# Tuning a nanobody against a DUF3006 family protein

The target is a DUF3006 family protein from Halobacteriales, possibly a single domain of it: MIPDGRYVAVVDRIEDGLAAVIPESDDEALEELLVDPEALPQPARHADAVLDIVVADGELSEATYDAEETERRKETTQSRFDRLSKRPPKDEEDDEES

The starting binder is a 120-residue nanobody: EVQLVESGGGLVQPGGSLRLSCAASGFILRYYVVAWFRQAPGKEREFVAESFNADDINYGASVVGRFTMSRDDSKNTVYLQMNSLRAEDTAVYYCAALDKFQADVGPVYWGQGTLVTVSS

Structure prediction before any mutation:
Amino acid sequence: MIPDGRYVAVVDRIEDGLAAVIPESDDEALEELLVDPEALPQPARHADAVLDIVVADGELSEATYDAEETERRKETTQSRFDRLSKRPPKDEEDDEES
Amino acid sequence: EVQLVESGGGLVQPGGSLRLSCAASGFILRYYVVAWFRQAPGKEREFVAESFNADDINYGASVVGRFTMSRDDSKNTVYLQMNSLRAEDTAVYYCAALDKFQADVGPVYWGQGTLVTVSS
Repeated sequence: MIPDGRYVAVVDRIEDGLAAVIPESDDEALEELLVDPEALPQPARHADAVLDIVVADGELSEATYDAEETERRKETTQSRFDRLSKRPPKDEEDDEES
Repeated sequence: EVQLVESGGGLVQPGGSLRLSCAASGFILRYYVVAWFRQAPGKEREFVAESFNADDINYGASVVGRFTMSRDDSKNTVYLQMNSLRAEDTAVYYCAALDKFQADVGPVYWGQGTLVTVSS
């Protein structure tokens, strides 16, 4: 059972009418919480949305969407991979120099 | 203990198809951004595809429309379905993974690669 407290969390998936929300602690993913998607802010009802959550009695009691952190994490991973390779030029887009 | 193992490579004729697998052990793959890369002899490593999640998958221009990346959470494995293969797709294919929760500083894990040869 996850301890009461505040966590940064990520929506892992939404399927079968449930959202799987994964809290983080000390750079580790904790056991997922299965919640009603309506308990989440509407903009956060998608995979990889970053939330600030409150857990009480093993349940999610509050959730706030962190759109800036959501985008930052995605951009960070793409940047890390871009530095590891040469992307082929796209026919319709300019290539970005490193 | 973290390990990625690619498989499914082999010899295939132009126009053929092949499905690669990247199996993870020592970690839960869905917490990772996973990418496929390839490297032909004498060339720089080339980006092929990346999956941030099941709905957010990006492809390199040279393979878009021909390759499809997917995952199977029950097997802790991602796949690369390669169709309409051409001689220029000949390369060693690698998978790589980066922890979504440590994107700034976490290590990138690499498999050892699987060889794909497209030849008539």

The site combines a helical stretch of the target, from R72 to L84, with the loop after it and an acid-rich region that includes D12, E24, E32 and D48. The nanobody's three binding loops (CDR1, CDR2 and CDR3) and part of its framework meet this surface. Numbering is sequential along each chain, with no antibody scheme applied.

All structures and binding effects here are computed estimates that would take experiments to confirm. Each candidate mutates the best design so far, called the template, and is compared with it. Mutated positions are always the binder's.

## The helix face and its neighbours

Does predicted binding rise after A35->L?

Result: No, it falls. In the template, this CDR1 alanine rests against the target's F81. With leucine, the complex cannot be modelled reliably, which suggests little spare room beside the aromatic ring.

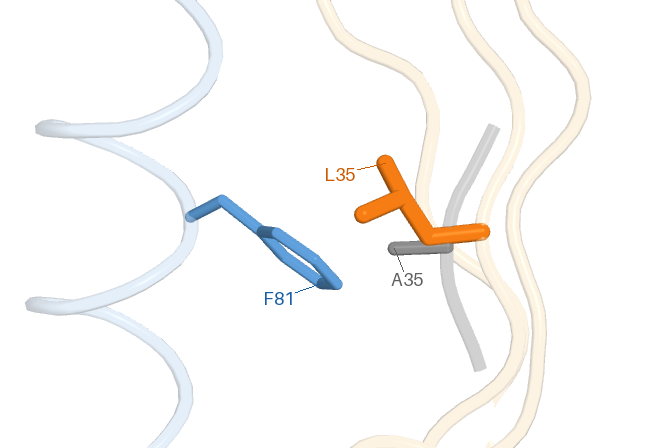
A35->L beside target F81, with the old side chain in gray, the new one in orange and target residues in blue. Only one of the repeated predictions is pictured each time, with dashes for its possible hydrogen bonds; the text counts only contacts that most of the models share.

Do L98->D and A103->Q together reduce the binder's predicted affinity?

Result: Yes, it seems to decrease. In CDR3, L98 lies against target T77, R80 and F81, while A103 touches target T76 and hydrogen-bonds to R80 through its backbone. The candidate has no dependable binding pose. Burying aspartate in place of leucine could be costly, but either mutation may be responsible.

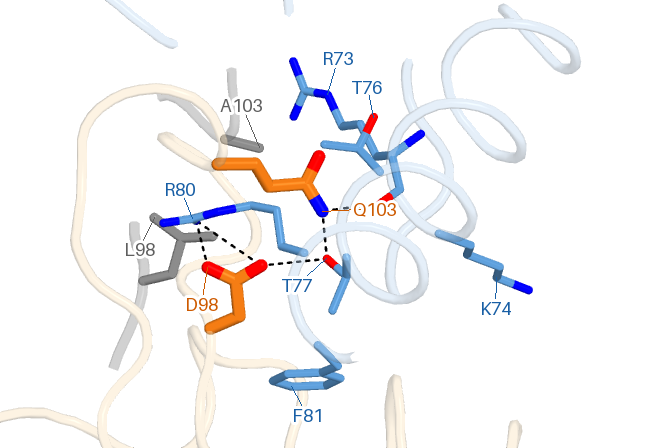
L98->D and A103->Q, with target T76, T77, R80 and F81.

Could F52->M boost binding to the target?

Result: No, predicted binding stays level, and the template is kept. Methionine touches target D48 just as the CDR2 phenylalanine does, so a flexible nonpolar chain seems an adequate substitute. Elsewhere, binder R30 trades its salt bridge with target E32 for closer packing on D12, and binder D104 gains a backbone hydrogen bond to target R80.

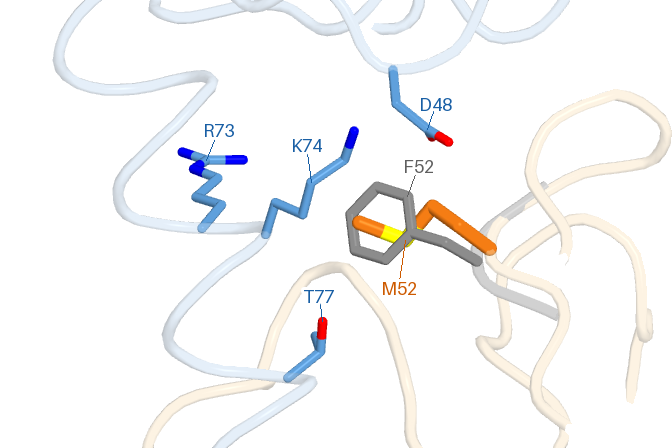
F52->M near target D48, R73, K74 and T77.

Would K100->Y with A103->E impair recognition of the target?

Result: Yes, recognition is predicted to suffer, and no clear pose emerges. Tyrosine cannot reproduce the salt bridge from CDR3's K100 to target D48, and glutamate puts a charge where alanine meets target T76. The two effects cannot be separated.

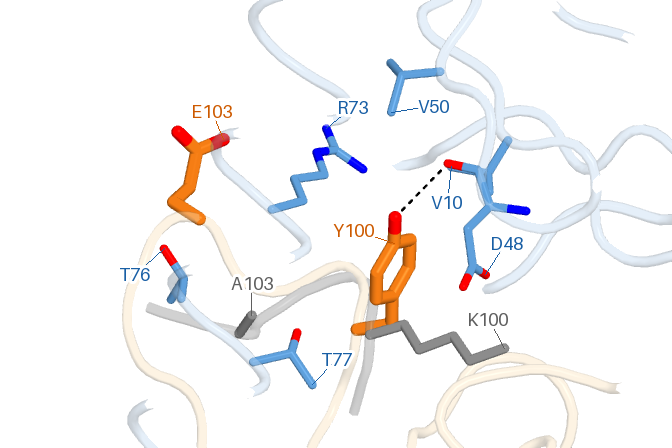
K100->Y and A103->E, with target D48, R73, T76 and T77.

True or false: does the L98->Y variant bind less tightly than the template?

Result: True, according to the prediction. Leucine fits against target T77, R80 and F81, whereas tyrosine leaves the binder's placement uncertain. A rigid ring with a polar tip is probably a poor match for that space.

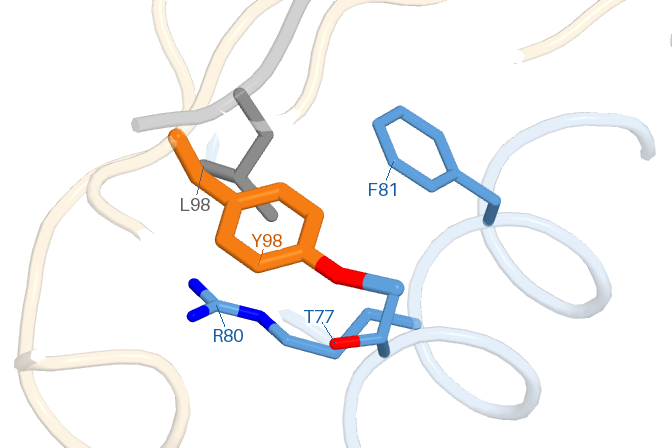
L98->Y against target T77, R80 and F81.

## The acidic region and the loops around it

Is the variant with R30->L and Y59->L a stronger or weaker binder than the template?

Result: Weaker, as computed, with no reliable pose. CDR1's R30 forms salt bridges with target D12 and E32, despite the like charge of target R13 nearby. CDR2's Y59 has no steady target contact. Losing the arginine is the more obvious explanation, though Y59 could matter indirectly.

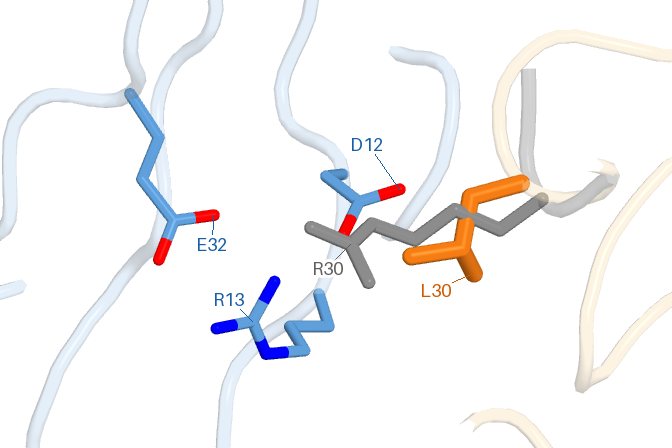
R30->L near target D12, R13 and E32, with the variant laid onto the earlier design's pose.

Does predicted binding rise after R30->Y and Y59->W?

Result: No, it falls, and the pose is again unresolved. An aromatic ring offers more surface than leucine but still no charge for target D12 and E32. That fits a need for a positive residue at 30, although position 59 changes too.

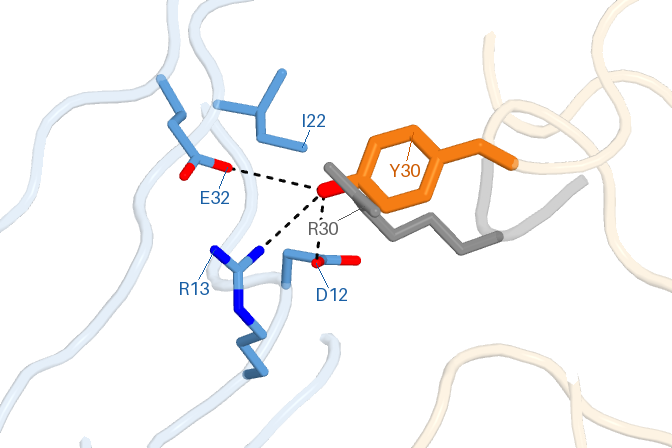
R30->Y near target D12, R13, I22 and E32.

Does N53->D reduce the binder's predicted affinity?

Result: Yes, it seems to decrease. CDR2's N53 touches target A47 and hydrogen-bonds to D48. Aspartate has nearly the same shape, but lacks the amide hydrogen-bond donor and puts a negative charge beside D48. That mismatch may be why no convincing complex is found.

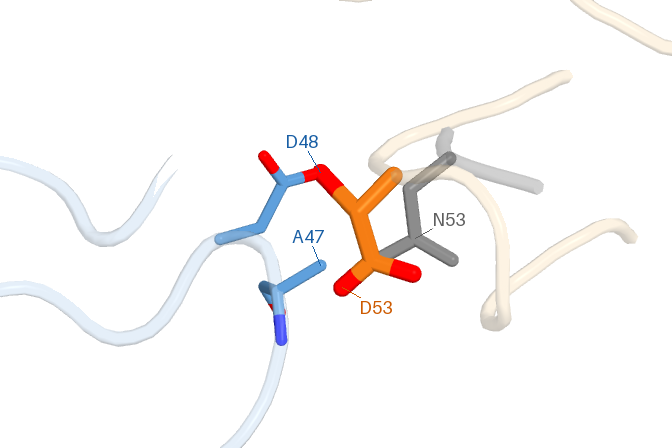
N53->D beside target A47 and D48.

Could A103->G boost binding?

Result: No, predicted binding holds level, so the template stays. Glycine loses the contact with target T76 but keeps the backbone hydrogen bond to R80, so the alanine methyl seems to add little. Elsewhere, binder R30 gives up target E32 and packs against D12, and binder Y31 loses touch with target A29.

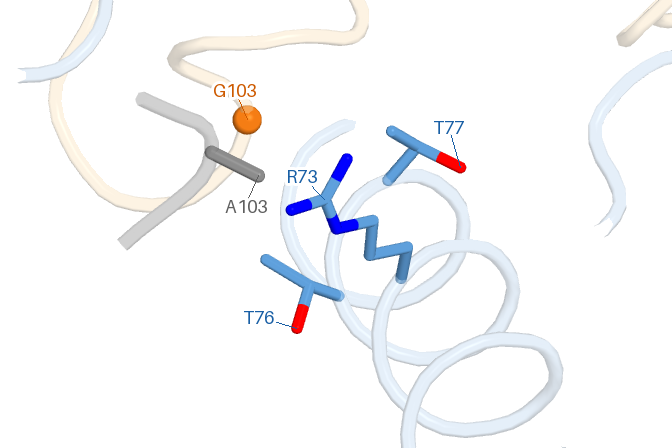
A103->G near target R73, T76 and T77.

Would A35->M with F101->S impair recognition?

Result: Yes, in the prediction, and no trustworthy pose is found. Methionine adds bulk beside target F81, where leucine is already unfavorable. Serine removes the CDR3 ring that covers target V10, E24 and A29. Crowding at 35 could be enough, so the serine's effect is unknown.

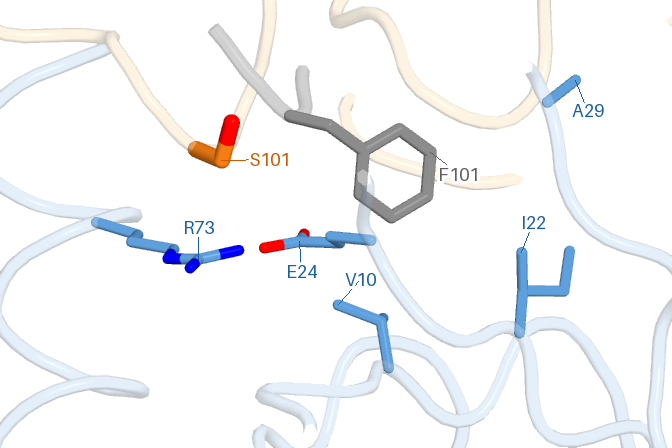
F101->S near target V10, I22, E24 and A29.

True or false: does the variant with V33->I and F101->E bind less tightly than the template?

Result: True, by prediction. CDR1's V33 sits against target T77 and F81, where isoleucine needs more room, and glutamate at 101 brings a negative charge toward target E24. Crowding, repulsion or both could explain the ill-defined pose.

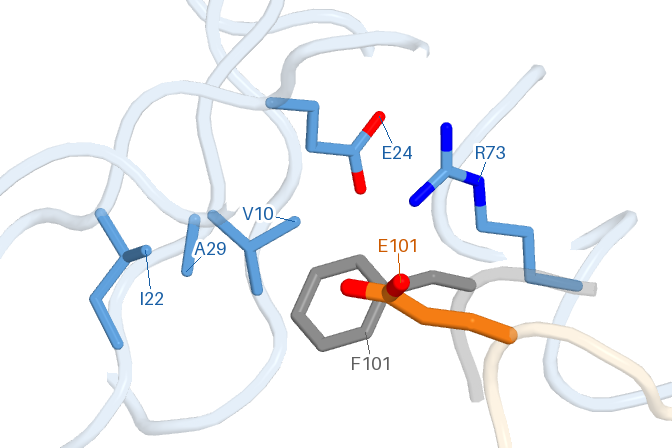
F101->E near target V10, I22, E24 and A29.

Is the variant with E50->L and L98->Y stronger or weaker than the template?

Result: It is predicted to be weaker, and cannot be placed with confidence. Leucine removes the charge that pairs CDR2's E50 with target R87. Since L98->Y is unfavorable alone, this says little about position 50.

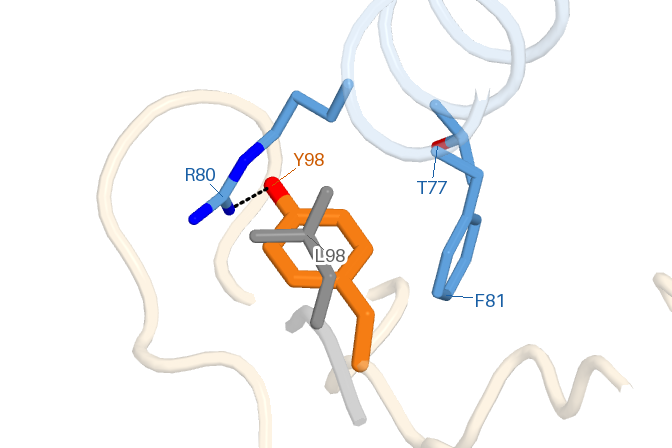
L98->Y with target T77, R80 and F81.

Does predicted binding rise after Y31->K and N53->D?

Result: No, it falls, with no settled pose. CDR1's Y31 leans on target I22 and A29, and a lysine there could in principle reach nearby acids. Any benefit may be masked by N53->D, which is unfavorable by itself.

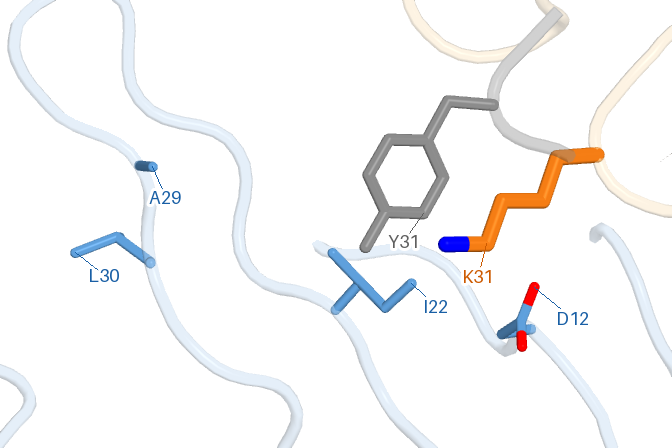
Y31->K near target D12, I22, A29 and L30.

Does N53->Q reduce predicted affinity?

Result: Yes, it seems to decrease, and the binding mode becomes uncertain. Glutamine keeps the amide but is one carbon longer. Together with the aspartate result, this suggests that the hydrogen bond to target D48 needs both asparagine's chemistry and its reach.

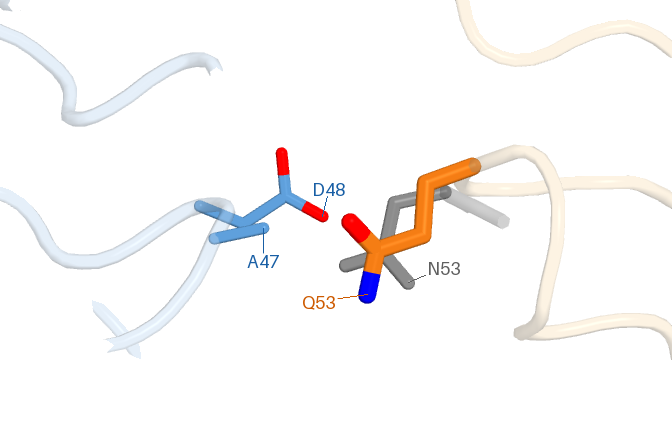
N53->Q beside target A47 and D48.

Could Y31->R with F52->Y boost binding?

Result: Yes, predicted binding improves greatly, and this candidate becomes the template. R31 keeps the contact with target I22 and adds a salt bridge to D12. Y52 still touches target D48 but also lies against R73, K74 and T77. A positive charge suits the acidic region, and a hydroxyl-bearing ring plausibly suits the polar helix surface, but neither mutation can take sole credit.

Elsewhere, binder R30 settles against target D12 and R13, and binder E50 meets target Q78. The salt bridges from binder R30 to target E32 and binder D104 to target R72 are lost, as is binder N53's contact with target A47.

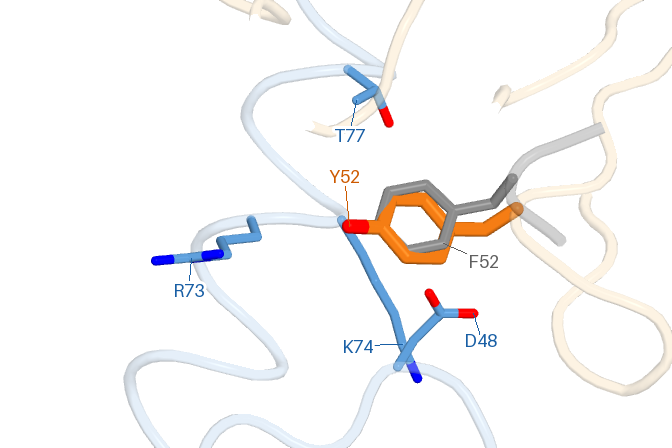
F52->Y with target D48, R73, K74 and T77.

## CDR1 and CDR3 across the site

Would R30->Y with L98->Q impair recognition, relative to the new template?

Result: Yes, a large loss is predicted, with no credible pose. Tyrosine cannot make R30's salt bridge to target D12, and glutamine puts a polar group where leucine meets target T77, R80 and F81. Both echo earlier unfavorable candidates, though their shares are unknown.

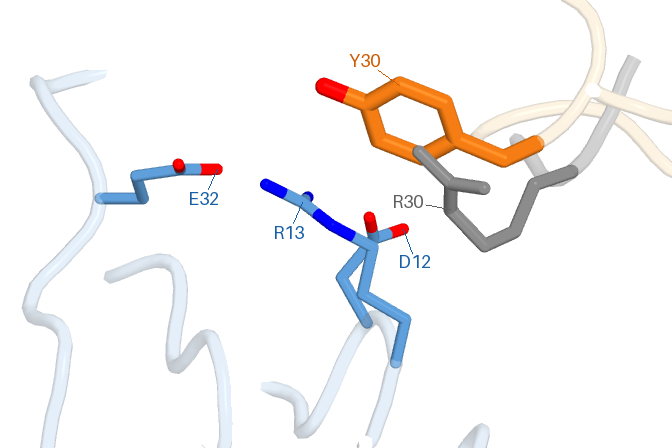
R30->Y near target D12, R13 and E32.

True or false: does the variant with R31->W and K100->R bind less tightly than the template?

Result: True, and by a wide predicted margin. Tryptophan removes the charge that R31 offers target D12 and adds bulk near I22. Arginine at 100 stays positive but may fit target D48 differently from lysine. With no reliable pose, the cause remains open.

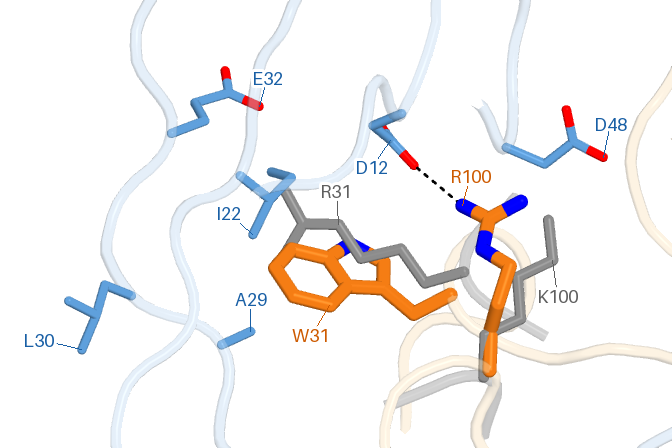
R31->W and K100->R, with target D12, I22, E32 and D48.

Is the V33->A variant stronger or weaker than the template?

Result: Stronger, as computed, and it becomes the template. Alanine gives up valine's contact with target T77 but still touches F81. Framework residue R45 also recovers a backbone-to-backbone hydrogen bond with target K86, seen in the starting design. A smaller side chain may let the helix seat more comfortably, which also fits the poor showing of the isoleucine-containing candidate.

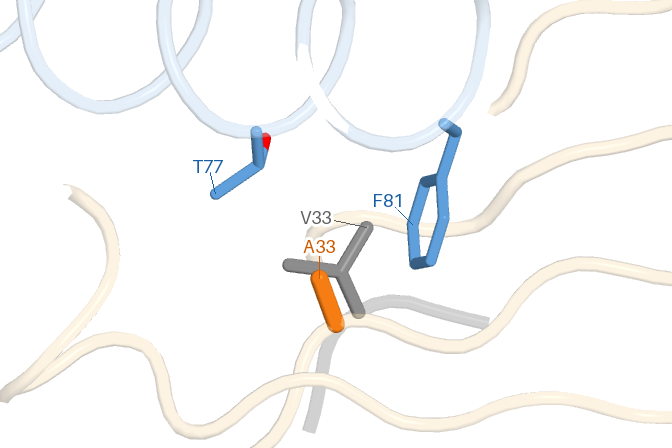
V33->A beside target T77 and F81.

Does predicted binding rise after F101->K and A103->V?

Result: Yes, it rises, and both mutations are kept. K101 gives up the ring's contacts with target V10, I22 and A29 and touches only E24. Its charge may suit that acidic neighbour, although no salt bridge is modelled. V103 keeps the contact with target T76 and the backbone hydrogen bond to R80, and also reaches R73. Binder R31 renews its salt bridge with target D12, close to the like-charged R13. The gain belongs to the pair, as neither mutation is tested alone.

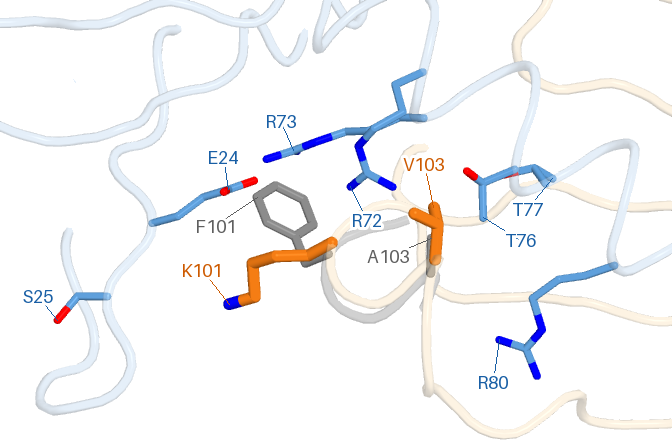
F101->K and A103->V, with target E24, R73, T76 and R80.

## What this target wants

The best design carries Y31->R, V33->A, F52->Y, F101->K and A103->V. It has a confidently modelled interface and is predicted to bind far better than the starting nanobody.

Its sequence is: EVQLVESGGGLVQPGGSLRLSCAASGFILRRYAVAWFRQAPGKEREFVAESYNADDINYGASVVGRFTMSRDDSKNTVYLQMNSLRAEDTAVYYCAALDKKQVDVGPVYWGQGTLVTVSS

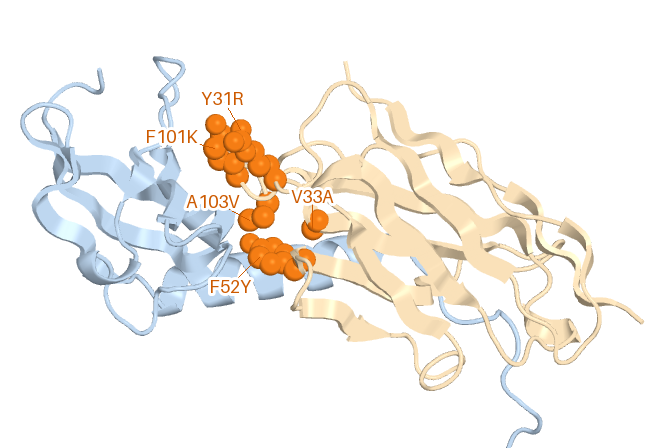
The final complex, with the target in pale blue, the binder in pale orange and side chains that differ from the start as orange spheres.

Around target F81, the predictions favor compact nonpolar side chains: alanine at binder positions 33 and 35, and leucine at 98. Further along the helix they favor Y52 and V103, though each comes with a partner mutation. Binder F37, R45, V108 and W110 hold the region around target L84 and are untested.

Facing the target's acids, the favored design is positively charged, with binder R30 and R31 at D12, K100 at D48 and K101 at E24. This evidence comes from paired mutations, so the pattern is firmer than any one choice. Binder N53 supplies a hydrogen bond to D48 that appears to need asparagine's particular geometry. Toward the helix's basic residues the charges reverse, with binder D56 and D104 pairing with target K74 and R72.

The predictions argue most directly against extra bulk at 35, tyrosine at 98, and aspartate or glutamine at 53. More tentatively, they disfavor polar residues at 98, uncharged replacements for the arginines at 30 and 31, and glutamate at 101 or 103.